# Nanobody replacements against a bacterial cupin domain-containing protein

The target was a bacterial cupin domain-containing protein.

Target sequence: MGEWANVVSEKNVPMRHTPWGGEIHWLTFPAVTDSPYLTSGILKIYPGQGHEPHIHQDSEEIILILEGTGIHRYILEDGAEKAFEVNPGDVLWMDRGQLHSTGNYSNGILKVFVVYTHRDIEPL

Starting nanobody (the binder), numbered sequentially: QVQLVESGGGLVQAGGSLRLSCAVSGRTDDILIDGWFRQAPGKEREFVAGITRRSGTTYVADSAKGRFTISRDNAKNSVYLQMDSLKPEDTALYYCAAEAAGSVPSGGLFSNFAYWGQGTQVTVSS

The two are predicted to dock like this:
Amino acid sequence: MGEWANVVSEKNVPMRHTPWGGEIHWLTFPAVTDSPYLTSGILKIYPGQGHEPHIHQDSEEIILILEGTGIHRYILEDGAEKAFEVNPGDVLWMDRGQLHSTGNYSNGILKVFVVYTHRDIEPL
Amino acid sequence: QVQLVESGGGLVQAGGSLRLSCAVSGRTDDILIDGWFRQAPGKEREFVAGITRRSGTTYVADSAKGRFTISRDNAKNSVYLQMDSLKPEDTALYYCAAEAAGSVPSGGLFSNFAYWGQGTQVTVSS
Repeated sequence: MGEWANVVSEKNVPMRHTPWGGEIHWLTFPAVTDSPYLTSGILKIYPGQGHEPHIHQDSEEIILILEGTGIHRYILEDGAEKAFEVNPGDVLWMDRGQLHSTGNYSNGILKVFVVYTHRDIEPL
Repeated sequence: QVQLVESGGGLVQAGGSLRLSCAVSGRTDDILIDGWFRQAPGKEREFVAGITRRSGTTYVADSAKGRFTISRDNAKNSVYLQMDSLKPEDTALYYCAAEAAGSVPSGGLFSNFAYWGQGTQVTVSS
């Protein structure tokens, strides 16, 4: 057992810019915690920006909307698209390999908490 | 399936105000966002403002912030664009548009609008 943080605050971890218009603070992450199964972070998406459609082949994803309004889209196995407006308190779930995107449809910040079922998820 | 009919365009002097209306009809179950775009002669169509159906959250393009306000009347199934402090550069054909489920995001701004009206002309004289 190494020395790990059991309580992690956004203000005490590095911010990283995303290439698609946002900020990520990784919270449960190998440099901070030693979870064998999870990565989590706080993501802030700038107005009118969002992650382009992507998948996580080996990870499920949960997103909790903390602040702001977004549009979330995903593609089902049969090719059908689902799309939803998402607001504070909404929880999104994506299975492994599901094509999905979330974008900020407002002039304010879209703030979310993300969890991946993978120890060291990188963007993609 | 979804019909959008704009009204309220016209000629107005710089500094004046104008209110555009868009009547939305047909099968509207899957509409997520109502919006306004504009196109000036020789220029590409650009996004002006949008409003979400569930929460009524608005997004206004930088060129219109502080001057234009989008709103929606659910009872009338209508979308409005209030335009104040108009400038000659606001002269354009204004389109009502709707984004619905089944559109794939193109990775940019609000570029996934599937339904469009025929447009209403706004002309701002100096």

All structures and effects on binding described here were computed, so they are plausible estimates rather than measurements.

## S to G at position 55 and F to N at position 110

The first candidate replaced S with G at position 55 (CDR2) and F with N at position 110 (CDR3), and predicted binding was greatly reduced. Originally, binder S55 hydrogen-bonded to target E85 and N87, while F110 rested against target G48 and Y105. A hydroxyl and an aromatic ring disappeared together and no reliable pose emerged, so neither loss could be singled out.

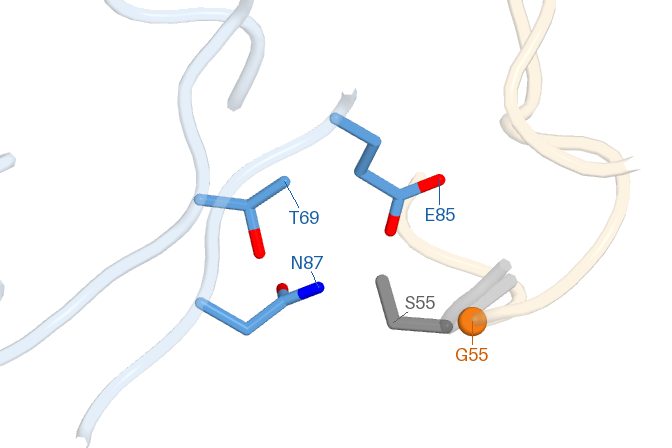
S to G at position 55, overlaid on the earlier pose, with the old side chain gray, the new orange, and target T69, E85 and N87 blue. Only one of the repeated predictions is pictured each time, with dashes for its possible hydrogen bonds; a bond that most other predictions lack is treated as absent in the text.

## R to G at position 54 and F to L at position 110

Combining R to G at position 54 (CDR2) with F to L at position 110 was disfavored by the calculation. Binder R54 had hydrogen-bonded to and packed against target E85, and formed a salt bridge with target D90. Glycine cannot pair with that acid, and leucine lacks the flat face of F110. Either might have mattered, but the pose was too uncertain to tell.

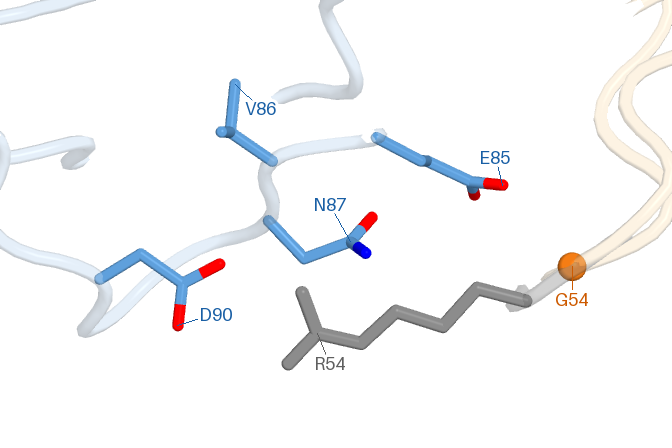
R to G at position 54, with target E85, V86, N87 and D90.

## S to A at position 55 and S to G at position 106

With S to A at position 55 and S to G at position 106 (CDR3), predicted affinity increased. Binder A55 gave up the side-chain hydrogen bonds but kept its backbone bond to target E85, and the backbone of binder R53 added another. Position 106, previously without a stable contact, now grazed target P53. The serine hydroxyl at 55 appeared dispensable, although credit could not be divided. Both replacements entered the running best.

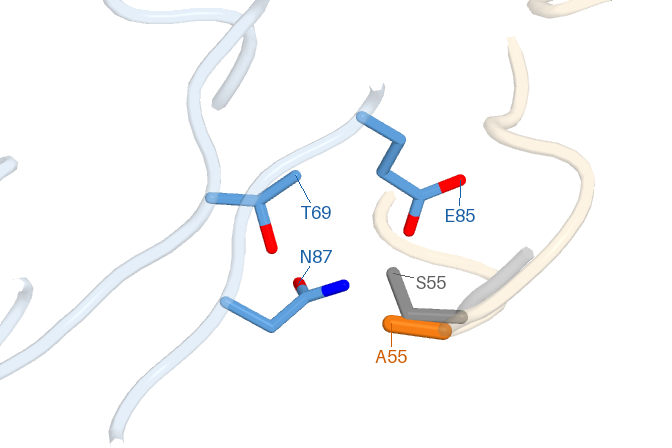
S to A at position 55, near target T69, E85 and N87.

## T to W at position 57

Replacing T with W at position 57 (CDR2) made the modelled interaction much weaker than in the running best. Binder T57 had hydrogen-bonded to target T69 and nestled against T69 and S106. No dependable pose was found with tryptophan, which suggested that this small polar site could not accommodate a bulky ring.

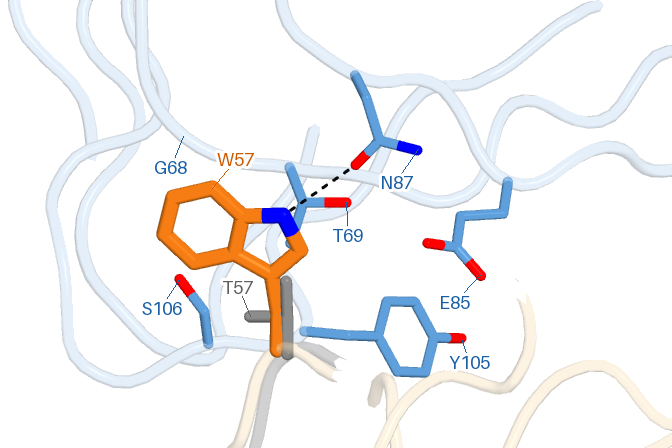
T to W at position 57, with target T69, Y105 and S106.

## G to D at position 50

Predicted binding was reduced by G to D at position 50 (CDR2). Neither residue touched the target consistently, yet binder Y59 and F110 both lost their packing against target Y105. The added charged side chain may have disturbed those aromatic residues indirectly.

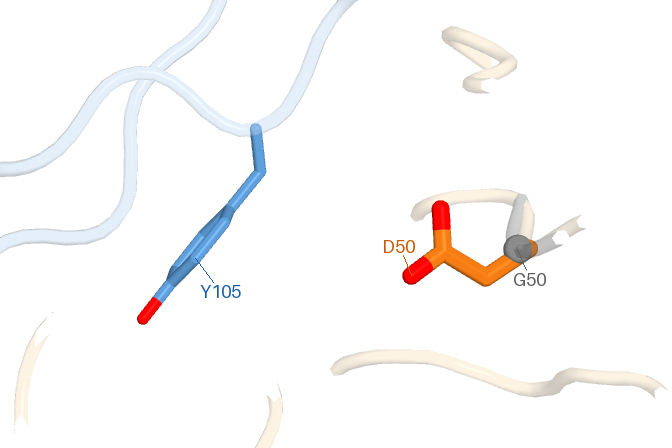
G to D at position 50, with target Y105.

## G to D at position 102 and S to G at position 111

The calculation favored the candidate with G to D at position 102 and S to G at position 111, both in CDR3. Binder G102 had only brushed target E81, whereas D102 formed a salt bridge with target K82. Binder A101 and S103 gained backbone-to-backbone hydrogen bonds with target A83 and E81, respectively, and binder L32 reached target E85.

Position 111 had no lasting contact before or after. Charge pairing that settled the loop along the target strand was a plausible explanation, but glycine could also have helped the loop bend. Both replacements were carried forward.

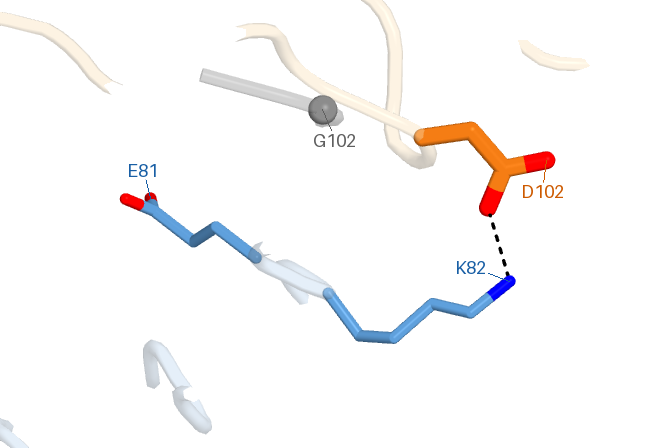
G to D at position 102, beside target E81 and K82.

## R to V at position 54

Predicted affinity decreased with R to V at position 54. Binder V54 kept the backbone hydrogen bond and packing with target E85, but lost the bond to the E85 backbone and the salt bridge to target D90. New packing between binder P105 and target A80 did not compensate. This lone replacement pointed to the value of arginine's reach and charge.

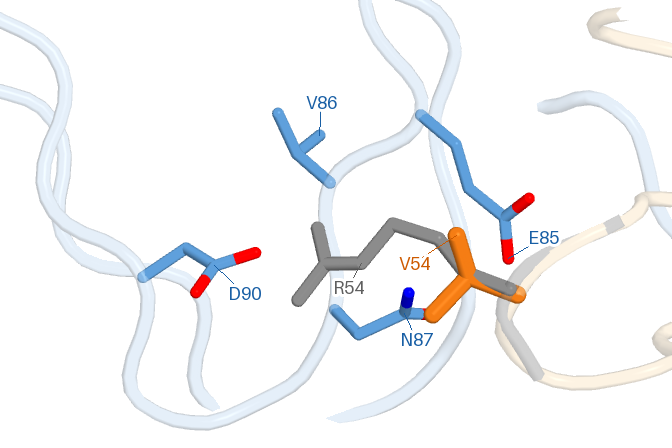
R to V at position 54, with target E85 and D90.

## T to D at position 52 and Y to G at position 59

Two CDR2 replacements, T to D at position 52 and Y to G at position 59, were strongly disfavored by the calculation. Binder T52 had hydrogen-bonded to target E85 and packed against E85 and Y105, while binder Y59 covered target G48, Y105, S106 and N107. The candidate had no trustworthy pose. Placing an acid beside E85 and removing a broad ring were both plausible causes.

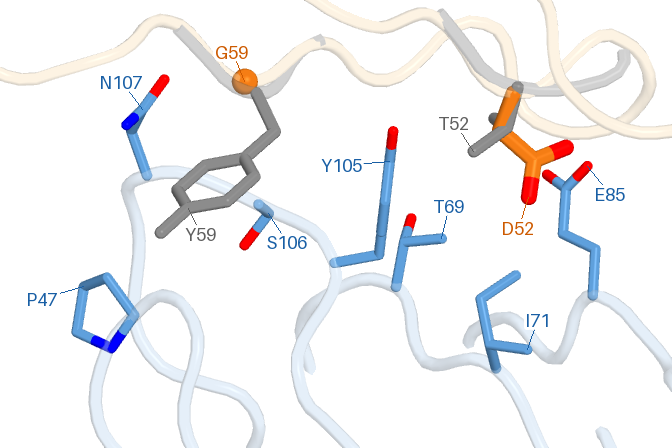
Y to G at position 59 and T to D at position 52, overlaid on the earlier pose near target E85, Y105, S106 and N107.

## F to V at position 110 and N to D at position 112

After F to V at position 110 and N to D at position 112 (CDR3), predicted binding was essentially unchanged. Binder V110 merely skimmed target R73 and Y105. The hydrogen bonds from binder positions 112 and 103 to target E81 disappeared, while binder L109 gained packing against target N104. The contacts did not explain this tolerance, but the ring at 110 was apparently not essential here. Neither replacement was kept.

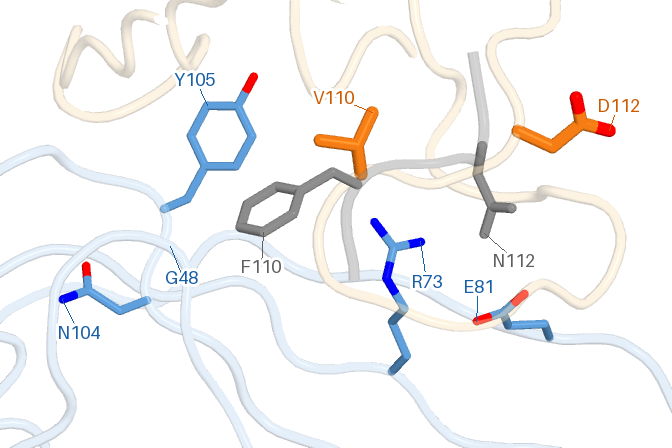
F to V at position 110 and N to D at position 112, with target G48, R73, E81 and Y105.

## G to D at position 56

The modelled interaction stayed about as strong with G to D at position 56 (CDR2). Binder G56 had scarcely reached target E85, and D56 found no steady partner. The acid probably faced solvent, and the running best stood.

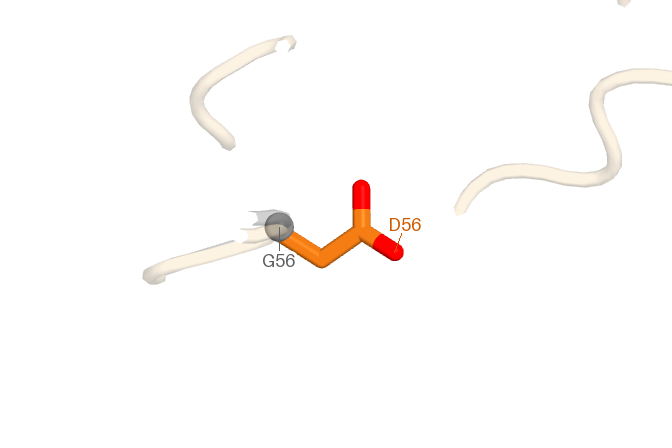
G to D at position 56, with no target residue close enough to draw.

## T to M at position 52

Changing T to M at position 52 made the modelled interaction weaker. Binder M52 packed more widely, against target T69, I71, E85 and Y105, but lost the hydrogen bond to E85. Elsewhere, binder N112 met target R73 and binder S103 lost its bond to target E81. A small hydrogen-bond donor seemed more useful at 52 than extra nonpolar surface.

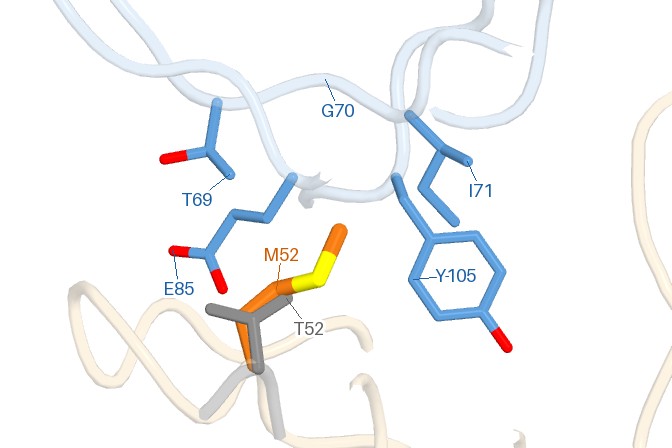
T to M at position 52, among target T69, I71, E85 and Y105.

## I to L at position 33

I to L at position 33 (CDR1) left predicted affinity about level. Both binder side chains packed against target I71 and Y105, suggesting that this hydrophobic patch accepted either branching pattern. The backbone bond between binder S103 and target E81 vanished, again without evident cost. The running best retained isoleucine.

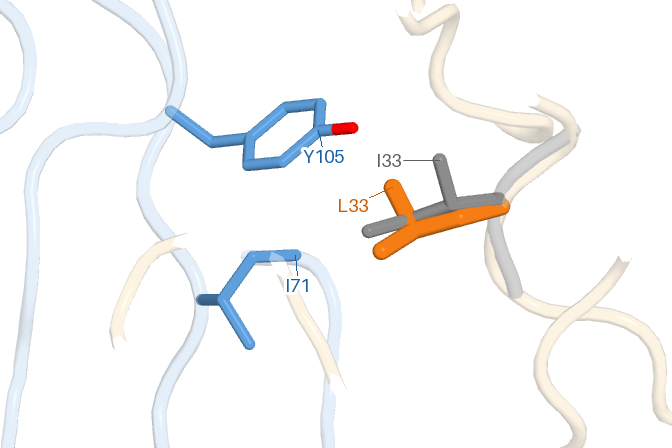
I to L at position 33, against target I71 and Y105.

## R to L at position 54

Predicted affinity decreased sharply with R to L at position 54. No convincing pose remained. Like valine, leucine could not reproduce the salt bridge from binder R54 to target D90, which probably contributed. The contacts did not reveal why leucine fared so much worse.

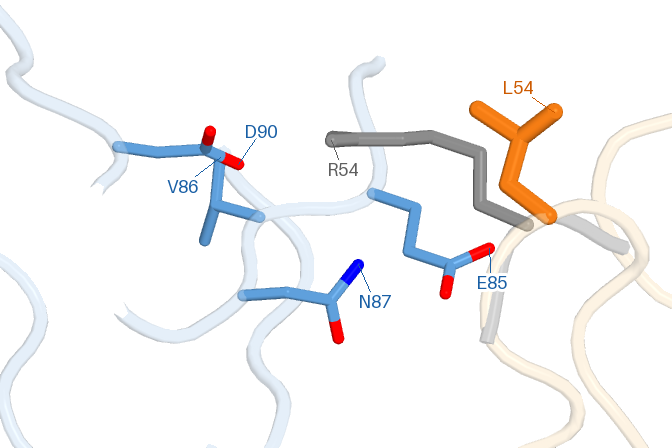
R to L at position 54, overlaid on the earlier pose near target E85 and D90.

## L to F at position 32 and A to H at position 55

The next candidate paired L to F at position 32 (CDR1) with A to H at position 55, and predicted binding was severely reduced. Binder L32 had fitted against target I71, A83, F84 and E85, and the A55 backbone had bonded to E85. Either new ring might have crowded that strand, though without a reliable pose this remained conjecture.

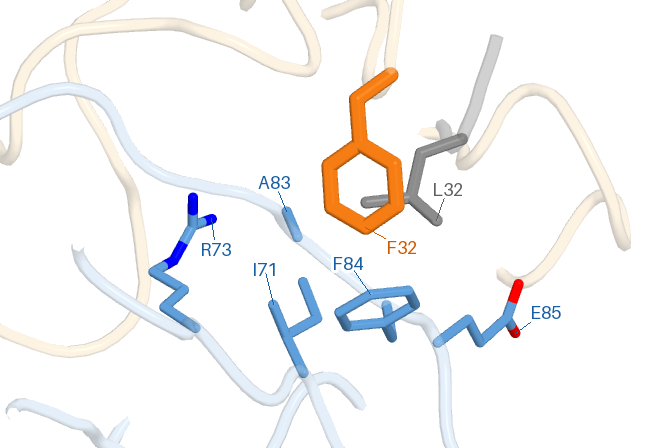
L to F at position 32, with target I71, A83, F84 and E85.

## R to N at position 54 and L to R at position 109

The modelled interaction became far weaker with R to N at position 54 and L to R at position 109 (CDR3). Binder L109 had lain against target Q49, G50 and G103, its backbone bonded to target R73. No pose could be trusted. Arginine at 109 might have repelled R73, but the loss of binder R54, already costly alone, could have been enough.

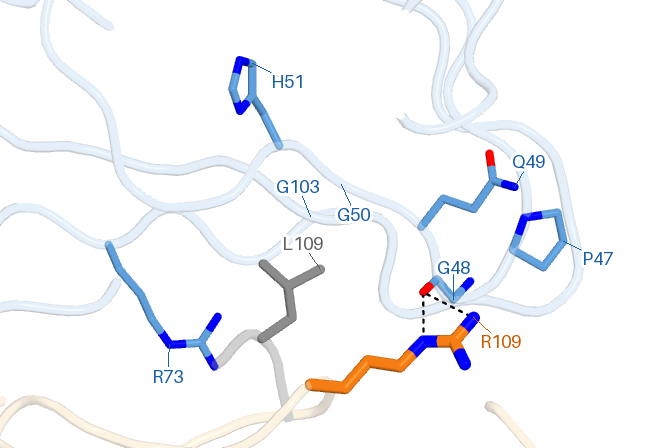
L to R at position 109, near target Q49, G50, R73 and G103.

## Y to W at position 59 and L to T at position 109

Y to W at position 59 together with L to T at position 109 was disfavored by the calculation. Binder W59 covered the same target residues as tyrosine, but T109 only grazed its neighbors and lost the backbone bond to target R73. Binder G111 gained a backbone bond to target Y105, while binder T52 slipped off Y105 and S103 released target E81. Shortening 109 seemed the likelier cause, though neither replacement was tested alone.

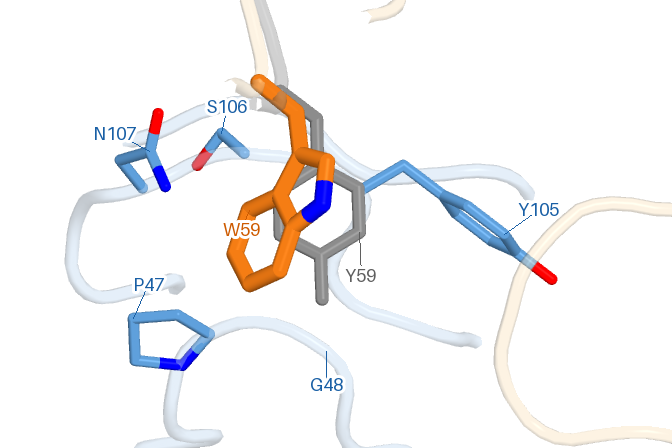
Y to W at position 59, with target G48, Y105, S106 and N107.

## F to Y at position 113

Predicted binding was improved by F to Y at position 113 (CDR3). Binder F113 had hardly touched target Y105, whereas Y113 hydrogen-bonded to it. Binder F110 gained packing against target I71 and G103, and binder L109 traded target G103 for E52. The added hydroxyl probably turned a marginal contact into a specific one while preserving the ring. This candidate became the running best.

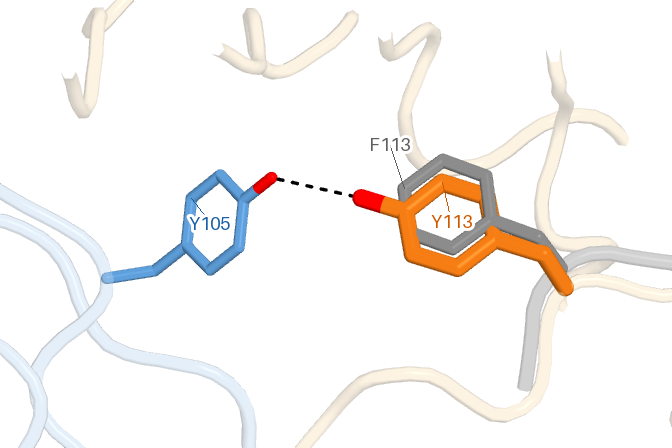
F to Y at position 113, beside target Y105.

## The resulting design and what the target wanted

The best design overall carried S to A at position 55, G to D at position 102, S to G at positions 106 and 111, and F to Y at position 113. Its predicted binding was greatly improved over the start, with a confidently modelled interface.

Final sequence: QVQLVESGGGLVQAGGSLRLSCAVSGRTDDILIDGWFRQAPGKEREFVAGITRRAGTTYVADSAKGRFTISRDNAKNSVYLQMDSLKPEDTALYYCAAEAADSVPGGGLFGNYAYWGQGTQVTVSS

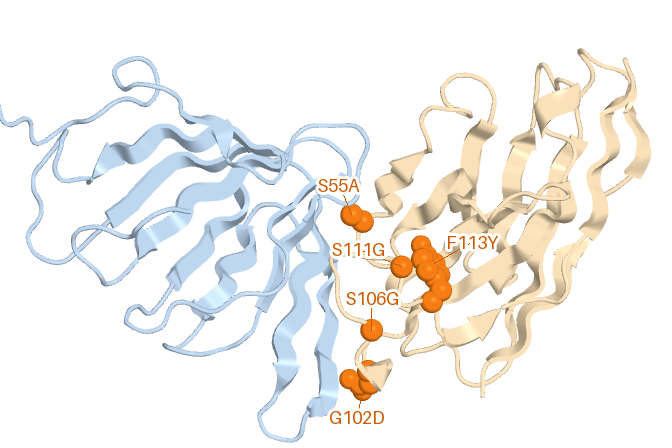
The final complex, with the target pale blue, the binder pale orange, and side chains differing from the start as orange spheres.

Along the target's E81 to V86 strand and nearby D90, the predictions favored precise polar pairing. Binder T52 supplied a small hydroxyl for target E85, which also engaged the binder backbone at 53 to 55. Binder R54 supplied a long positive side chain for target D90, and binder D102 an acid for target K82. Binder E99 paired with target R73, though it was never varied.

Around target I71 and Y105, the predictions favored aliphatic side chains at binder 32 and 33, an aromatic ring at 59 and tyrosine at 113. Small, polar T57 and nonpolar L109 filled out the interface. Binder positions 56, 110 and 112 tolerated some change.

The predictions argued against removing R54, adding bulk at 52 or 57, and placing an acid at 50. Rings at 32 and 55 and polar side chains at 109 also warranted caution, although that evidence came only from paired replacements.